The target is 2-amino-4-hydroxy-6-hydroxymethyldihydropteridine diphosphokinase from a Gammaproteobacteria bacterium.

Target sequence: MIPVYVSIGSNVDPEYNVCRAARLLRETFGEVRFSPVYRNPAVGFEGEDFLNLAAAFDSALPVESLLARLRAIEDRCGRRRGRARFAPRTLDLDLLLYGDAVLARDGLVLPRPEILEHAFVLRPLAELAPELTHPVAQRPLRVLWQEFAGRRGEMRPVRLACLEP

Starting binder sequence: MKETKEYKEIKKKFLELLDKKEKFPFWKEISKNMKKLVLEKQPNEEDLEKYYKSYLKMYKKELEREKKQ

Predicted structure:
Amino acid sequence: MIPVYVSIGSNVDPEYNVCRAARLLRETFGEVRFSPVYRNPAVGFEGEDFLNLAAAFDSALPVESLLARLRAIEDRCGRRRGRARFAPRTLDLDLLLYGDAVLARDGLVLPRPEILEHAFVLRPLAELAPELTHPVAQRPLRVLWQEFAGRRGEMRPVRLACLEP
Amino acid sequence: MKETKEYKEIKKKFLELLDKKEKFPFWKEISKNMKKLVLEKQPNEEDLEKYYKSYLKMYKKELEREKKQ
């Protein structure tokens, strides 16, 4: 079993889509722990605010199979019912960490660089796994978050009842 | 095995970027550790390019943050 951490984000009907993603994650992977949820401004454009959080679960799947499962959940949450040939994706599920793996291949980069770039990724992850050592930084996520001072940005906690067991 | 010219060029660019990032307190140890990984694990050219692009993006953001202070 490998500890897996994913980032969840949505800015289209975000409460609904986050809740749906959470159900699908639990159906797919079993026990899933969720971080606090944060509302934050859309990065790089004007738009609806994002909800962002992290999820953790253990998996025996190879990383490629894990990615395929995450992609399937994104597709289900981004699809609209009806006759459209495709629908916009409204949910991002990004693999952040797969154990302590350090790799870059086939469009995958682990540890995901965004962990060290964005407060909306680092904060939920650090709250979920404060003592987890980042495989490149070689320091606990709690420490990395403390050192992120001055670049944290604005994030407001949001409570979603659907994320409770 | 002898490194190609293209590989040497991207490796040089990435190591130089990591040296620049070491000057920021948050990035100091992260950049040192990434340099060790590049030198010890010798990732292929495609992987180096992806690491380089990611770290360059982070560096540009750090420069923007510094200018606002």

All structures and binding outcomes described here are computed predictions, and none has been tested by experiment.

Round 1 introduces L37V, Y51W, M58K and K61L into the starting binder, the initial parent, and predicted affinity is flagged as sharply down. The variant has no reliable docked model. In the parent, L37 rests on target V102, Y51 on target A104 and V109, and M58 on target L116 and E117, while K61 only grazes the surface. A bulkier ring at 51 or a charge at 58 could disrupt this largely nonpolar packing, but the effects cannot be separated. The parent is kept.

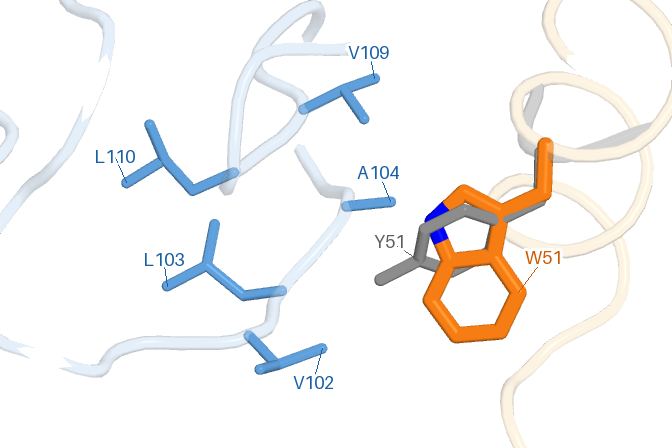
Y51W overlaid on the parent's pose near target A104 and V109, with the old side chain gray, the new one orange and target residues blue. These views use one predicted model apiece and draw its polar contacts as dashes; the description keeps to bonds found in a majority of the models.

Round 2 pairs M58L with R65K, and the predicted call is much worse. No trustworthy pose emerges. The parent's M58 lies against target L116 and E117, and its R65 against target R151, despite their like charges. Both mutations are conservative, yet branched leucine may not fit where flexible methionine does. Neither can be blamed individually, and both are dropped.

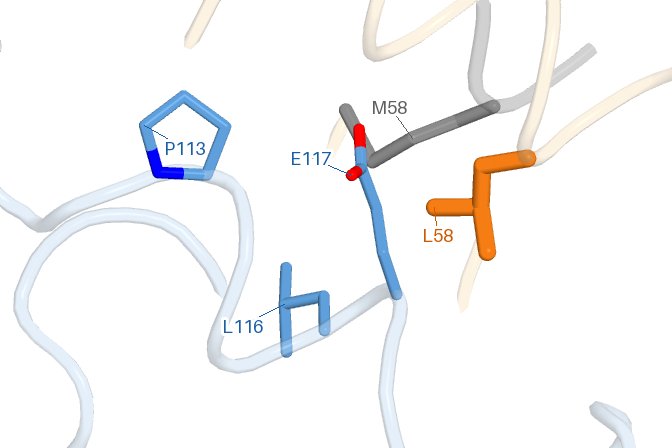
M58L beside target P113, L116 and E117.

In round 3, modelled affinity after F26Y stands far below that of the parent. Binder F26, on helix 2, nestles among target L144, E147, F148 and R151, and its backbone hydrogen-bonds to target R139. The tyrosine variant cannot be placed with confidence. Since only a hydroxyl is added, the site seems to demand a close fit to a nonpolar ring. Phenylalanine stays.

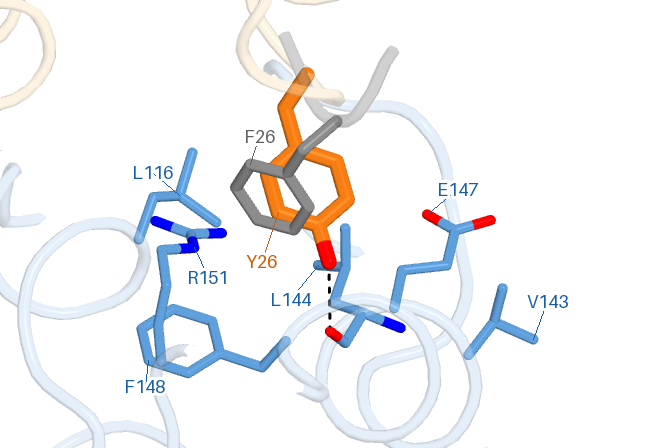
F26Y among target L144, E147, F148 and R151.

With K50I in round 4, the binder is predicted to engage the target more readily. K50, on helix 3, only skims target R105, D106, G107 and V109, whereas isoleucine settles against target A104 and R105. A compact hydrophobic group probably suits this strand better than a lysine near an arginine. Binder M58 also gains target P113, although the F26 hydrogen bond and some packing by binder D47 and Y51 are lost. The variant becomes the parent.

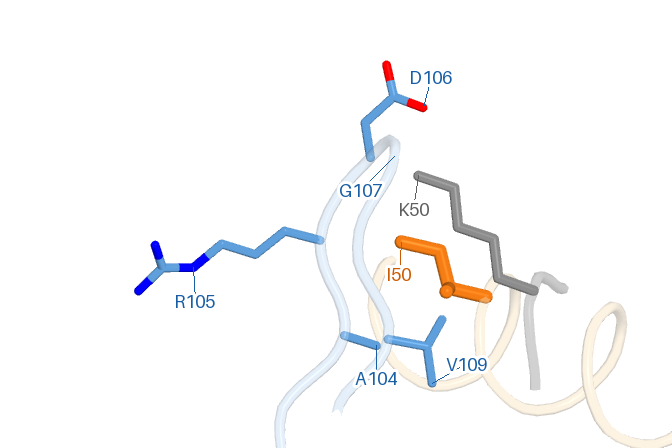
K50I beside target A104, R105 and V109.

Round 5 combines K23R and L37E, and predicted affinity is flagged as up. Binder residue 23 has no lasting target contact in either form. L37, by now only brushing target V102, gives way to a glutamate that lies against it, presumably through its methylene groups. This modest change does not clearly account for the gain. Both mutations are carried forward.

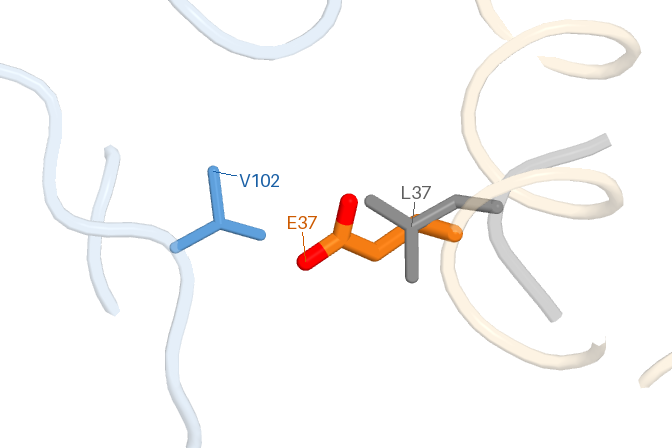
L37E next to target V102.

For K61R with R65Q in round 6, the computed call is no appreciable difference. Binder R61 keeps the lysine's salt bridge to target E117, adds packing there and hydrogen-bonds to target H118. Q65 removes the like-charge pairing with target R151 but also the contact itself, and binder F26 loses R151 too. Gains and losses may cancel, or these positions may matter little. The parent is unchanged.

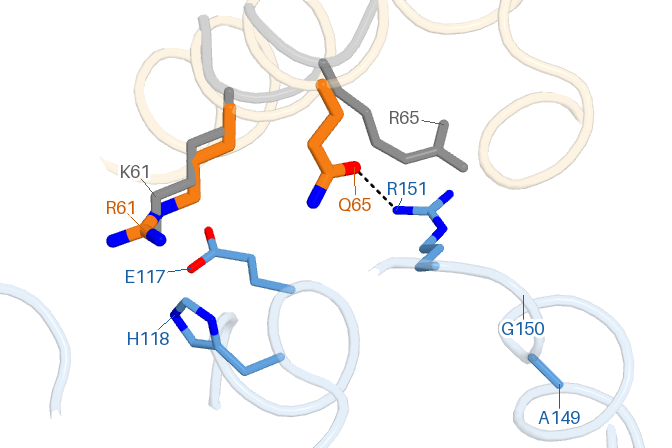
K61R and R65Q with target E117, H118 and R151.

In round 7, predicted affinity after W27R, E37R, Y51K and R65K falls far short of the parent's. No dependable complex is obtained. In the parent, W27 covers target L116, E37 meets target V102, Y51 lies on target L103 and A104 while hydrogen-bonding to the L103 backbone, and R65 adjoins target R151. Trading aromatic rings for positive charges over nonpolar surface is a plausible cause, though it is not isolated. The set is discarded.

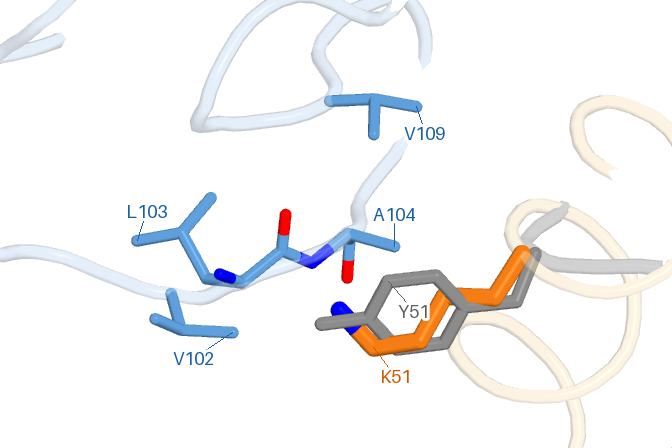
Y51K overlaid on the parent's pose near target L103, A104 and V109.

Carrying M58A in round 8, the binder is expected to bind much less readily. The methionine spans target P113 and E117, while alanine reaches only E117. This lone mutation suggests that the long side chain fills important space beside the proline, in keeping with the poor results of variants containing lysine or leucine here. M58 is retained.

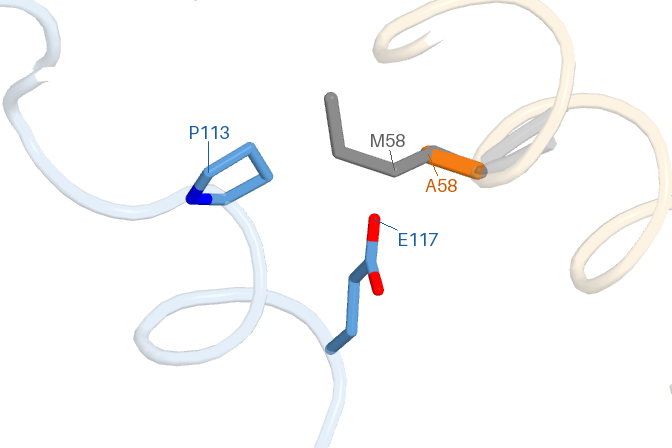
M58A facing target P113 and E117.

Round 9 introduces D47F, and predicted affinity is flagged as sharply up. The aspartate on helix 3 scarcely reaches target A104 and R105, whereas phenylalanine spreads over target V102, L103, A104 and V109. Covering this hydrophobic strand surface with a ring probably drives the gain, but the whole binder also shifts.

In the new pose, binder I30 reaches target L144, and binder N44 and E46 engage target A104 by a backbone hydrogen bond and by packing, respectively. Binder F26 leaves target L116, I50 leaves target A104, and N33 loses its hydrogen bond to the target V136 backbone. This variant is the new parent.

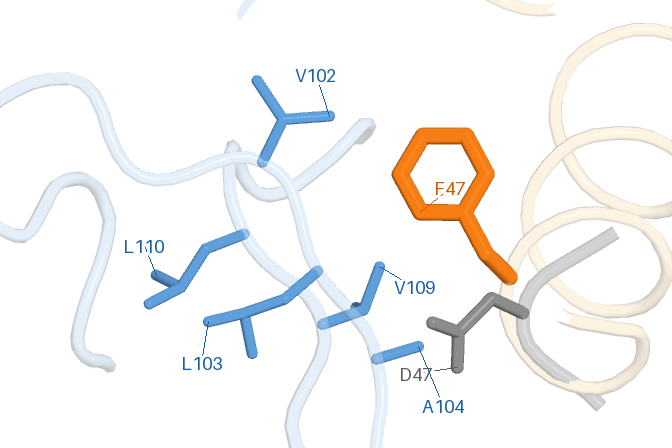
D47F against target V102, L103, A104 and V109, with the previous binder overlaid on the new pose.

For F26Q, I30R, E46D and F47A in round 10, the predicted call is far worse. The variant has no credible pose. The mutations put polar groups where F26 and I30 cover the target helices around L116, L144 and F148, and strip the F47 ring from the strand. They also shorten binder E46, which hydrogen-bonds to the backbone of target D106 and G107. Losing so much nonpolar packing likely explains the result, and none is kept.

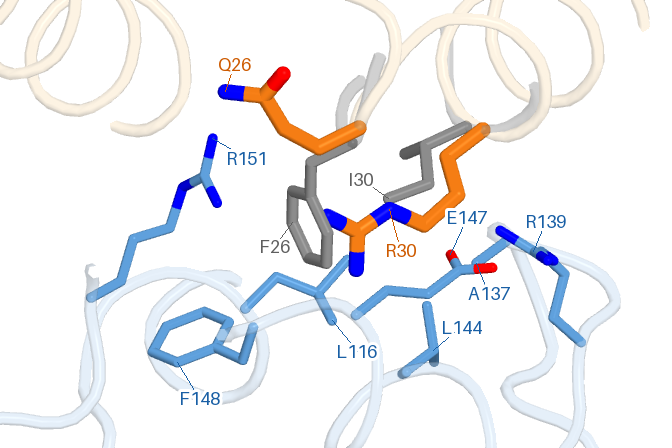
I30R and F26Q overlaid on the parent's pose near target L116, L144 and F148.

In round 11, computed affinity after K13E, L18I, K21M and E49Q stands above that of the parent. None of these binder positions, on helices 1 and 3, touches the target consistently before or after. Elsewhere, binder F47 loses target V109 and binder M58 loses target P113, so the contacts do not explain the improvement. An effect on the binder's own fold or charge is possible. All four pass into the parent.

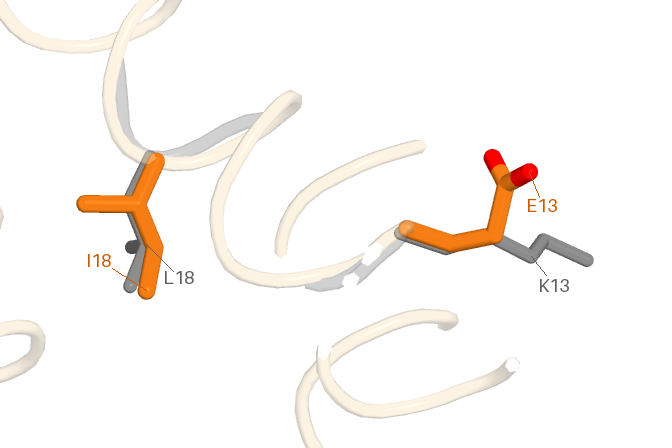
K13E and L18I, with no target residue near enough to be drawn.

With F26R, W27Y, E46Y and E62D in round 12, the binder is modelled as binding far less readily. Its placement is too uncertain to assign contacts. The changes affect the parent's F26 ring against target L144 and F148, W27 against target L116, the E46 hydrogen bonds to the target loop, and the E62 salt bridge to target R151. Given round 3, replacing F26 might suffice, but the others may contribute. The parent stands.

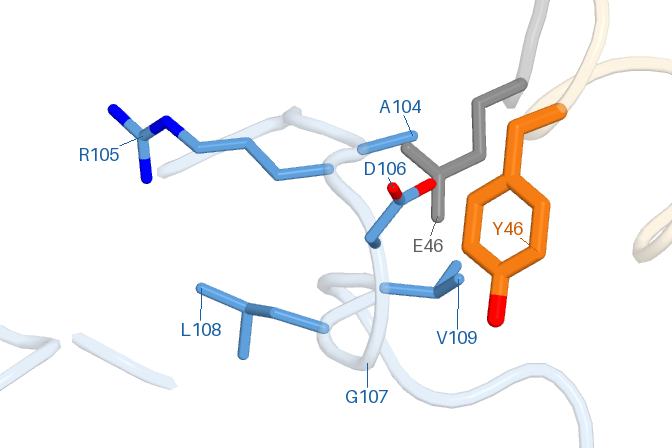
E46Y near target A104, R105, D106 and G107.

Round 13 brings F26S, E29L, E46S and E62Q, and predicted affinity is flagged as steeply down. Binder S26 loses target L144 and F148 and hardly reaches E147 or R151. Binder S46 keeps target A104 but loses the hydrogen bonds to D106 and G107, and neutral Q62 forms no salt bridge with target R151. New packing, including binder L29 on target R139, apparently cannot compensate. These mutations are dropped.

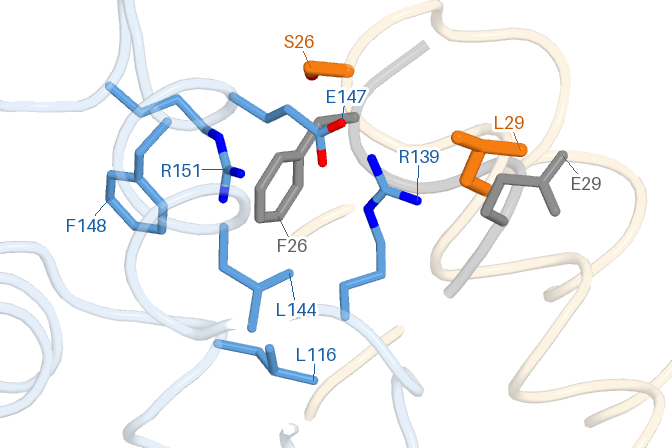
F26S and E29L near target R139, L144, F148 and R151.

For M34L with E62K in round 14, the modelled call is worse. Binder residue 34 contacts target V136 as either methionine or leucine. The charge reversal at 62 abolishes the salt bridge to target R151, leaving the lysine just grazing target A149, and binder F26 and R65 also lose R151. This makes E62K the likelier cause, although it is not tested alone. Neither is adopted.

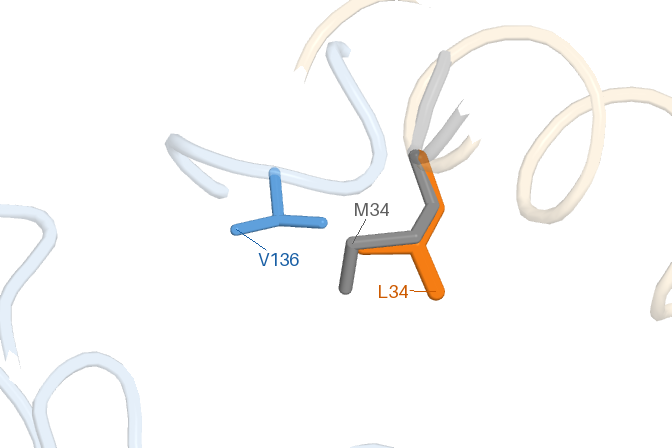
M34L beside target V136.

In round 15, expected affinity after I30R, K61S, E62D and R65Y lies far beneath the parent's. Binder R30 forms a salt bridge to target E147 and a hydrogen bond to the target L144 backbone, but gives up the isoleucine's packing on target L116 and A137. Nearby, binder F26 loses L144 and W27 loses L116. Binder D62 preserves the bridge to target R151, while S61 and Y65 make no stable contact. The new polar bonds seem a poor exchange for hydrophobic packing, and the parent is kept.

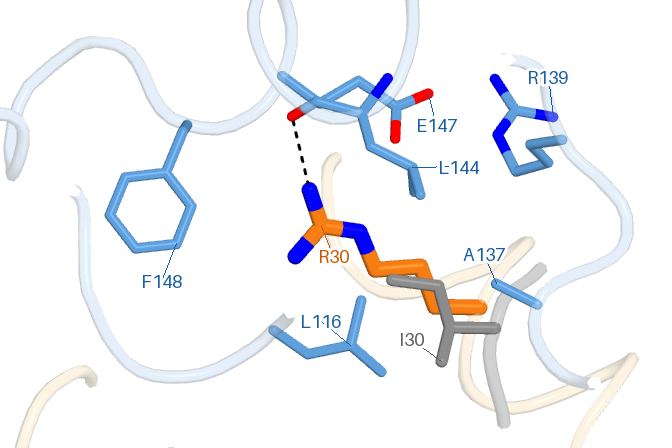
I30R among target L116, A137, L144 and E147.

With N33H in round 16, the binder is predicted to bind much as before. Histidine keeps the asparagine's packing on target A137 and Q138 but loses its hydrogen bond to the A137 backbone, while binder E29 gains target R139. That bond therefore appears dispensable or readily offset. N33 remains.

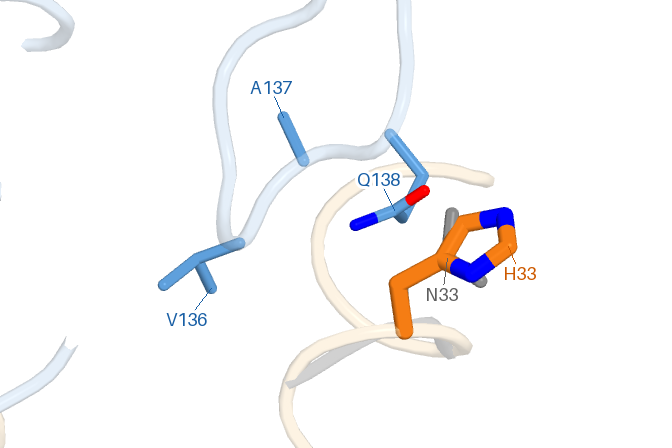
N33H beside target V136, A137 and Q138.

Round 17 tests R65Y alone, and predicted affinity is flagged as flat. Tyrosine lies on target R151 as arginine did, without the like charge, but binder F26 loses R151 and W27 loses target L116. Together with round 6, this suggests that relieving the apparent repulsion brings little net benefit. The parent keeps R65.

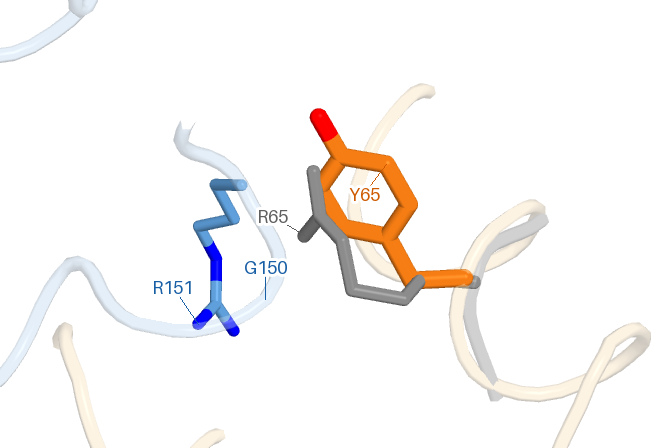
R65Y next to target G150 and R151.

For F47Y in round 18, the computed call is essentially no change. Tyrosine still covers target V102 and A104 but loses L103, while binder E37 gains target V136. Unlike position 26, this site accepts a hydroxyl, perhaps because it is more open to solvent. F47 is retained.

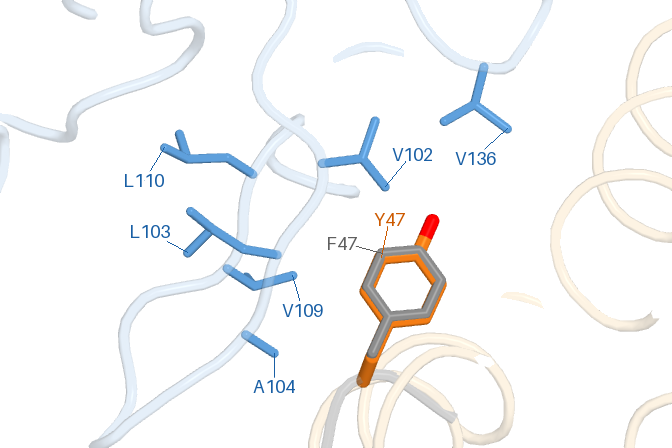
F47Y near target V102, L103 and A104.

The best design overall is the parent established in round 11, which carries K13E, L18I, K21M, K23R, L37E, D47F, E49Q and K50I. It has a confidently modelled interface and is predicted to bind far better than the starting binder.

Final binder sequence: MKETKEYKEIKKEFLELIDKMERFPFWKEISKNMKKEVLEKQPNEEFLQIYYKSYLKMYKKELEREKKQ

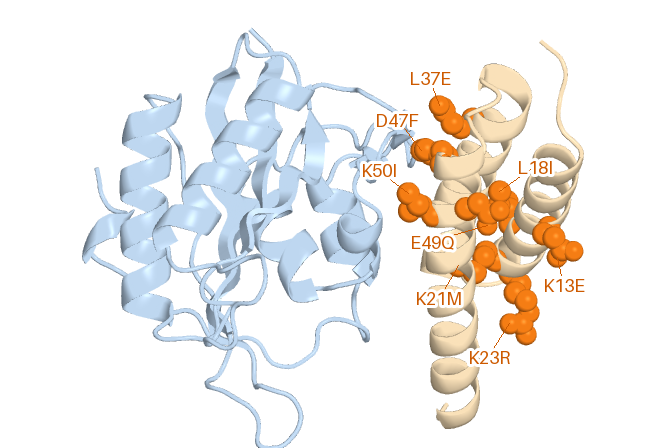
The final complex, with the target pale blue, the binder pale orange and side chains that differ from the start shown as orange spheres.

The predictions favor a binder that covers two largely hydrophobic regions of this target. On the helical region around target L116, L144 and F148, they favor phenylalanine at binder position 26, supported by W27 and I30, whose roles are inferred only from combined mutations. On the strands around target V102, A104 and V109, they favor phenylalanine or tyrosine at binder position 47 and a nonpolar side chain such as isoleucine at 50, alongside Y51. Binder position 58, near target P113 and E117, does best as methionine.

Around this packing, the favored design places an acid at binder position 62 opposite target R151, K57 opposite target E117, and E46 against the backbone of target D106 and G107. Binder positions 33, 61 and 65 appear more tolerant. The predictions disfavor even an added hydroxyl at 26 and truncation at 58. With less certainty, they also disfavor a positive charge at 62 and charged residues in place of the hydrophobic ones at 27, 30 and 51, even where a new salt bridge forms.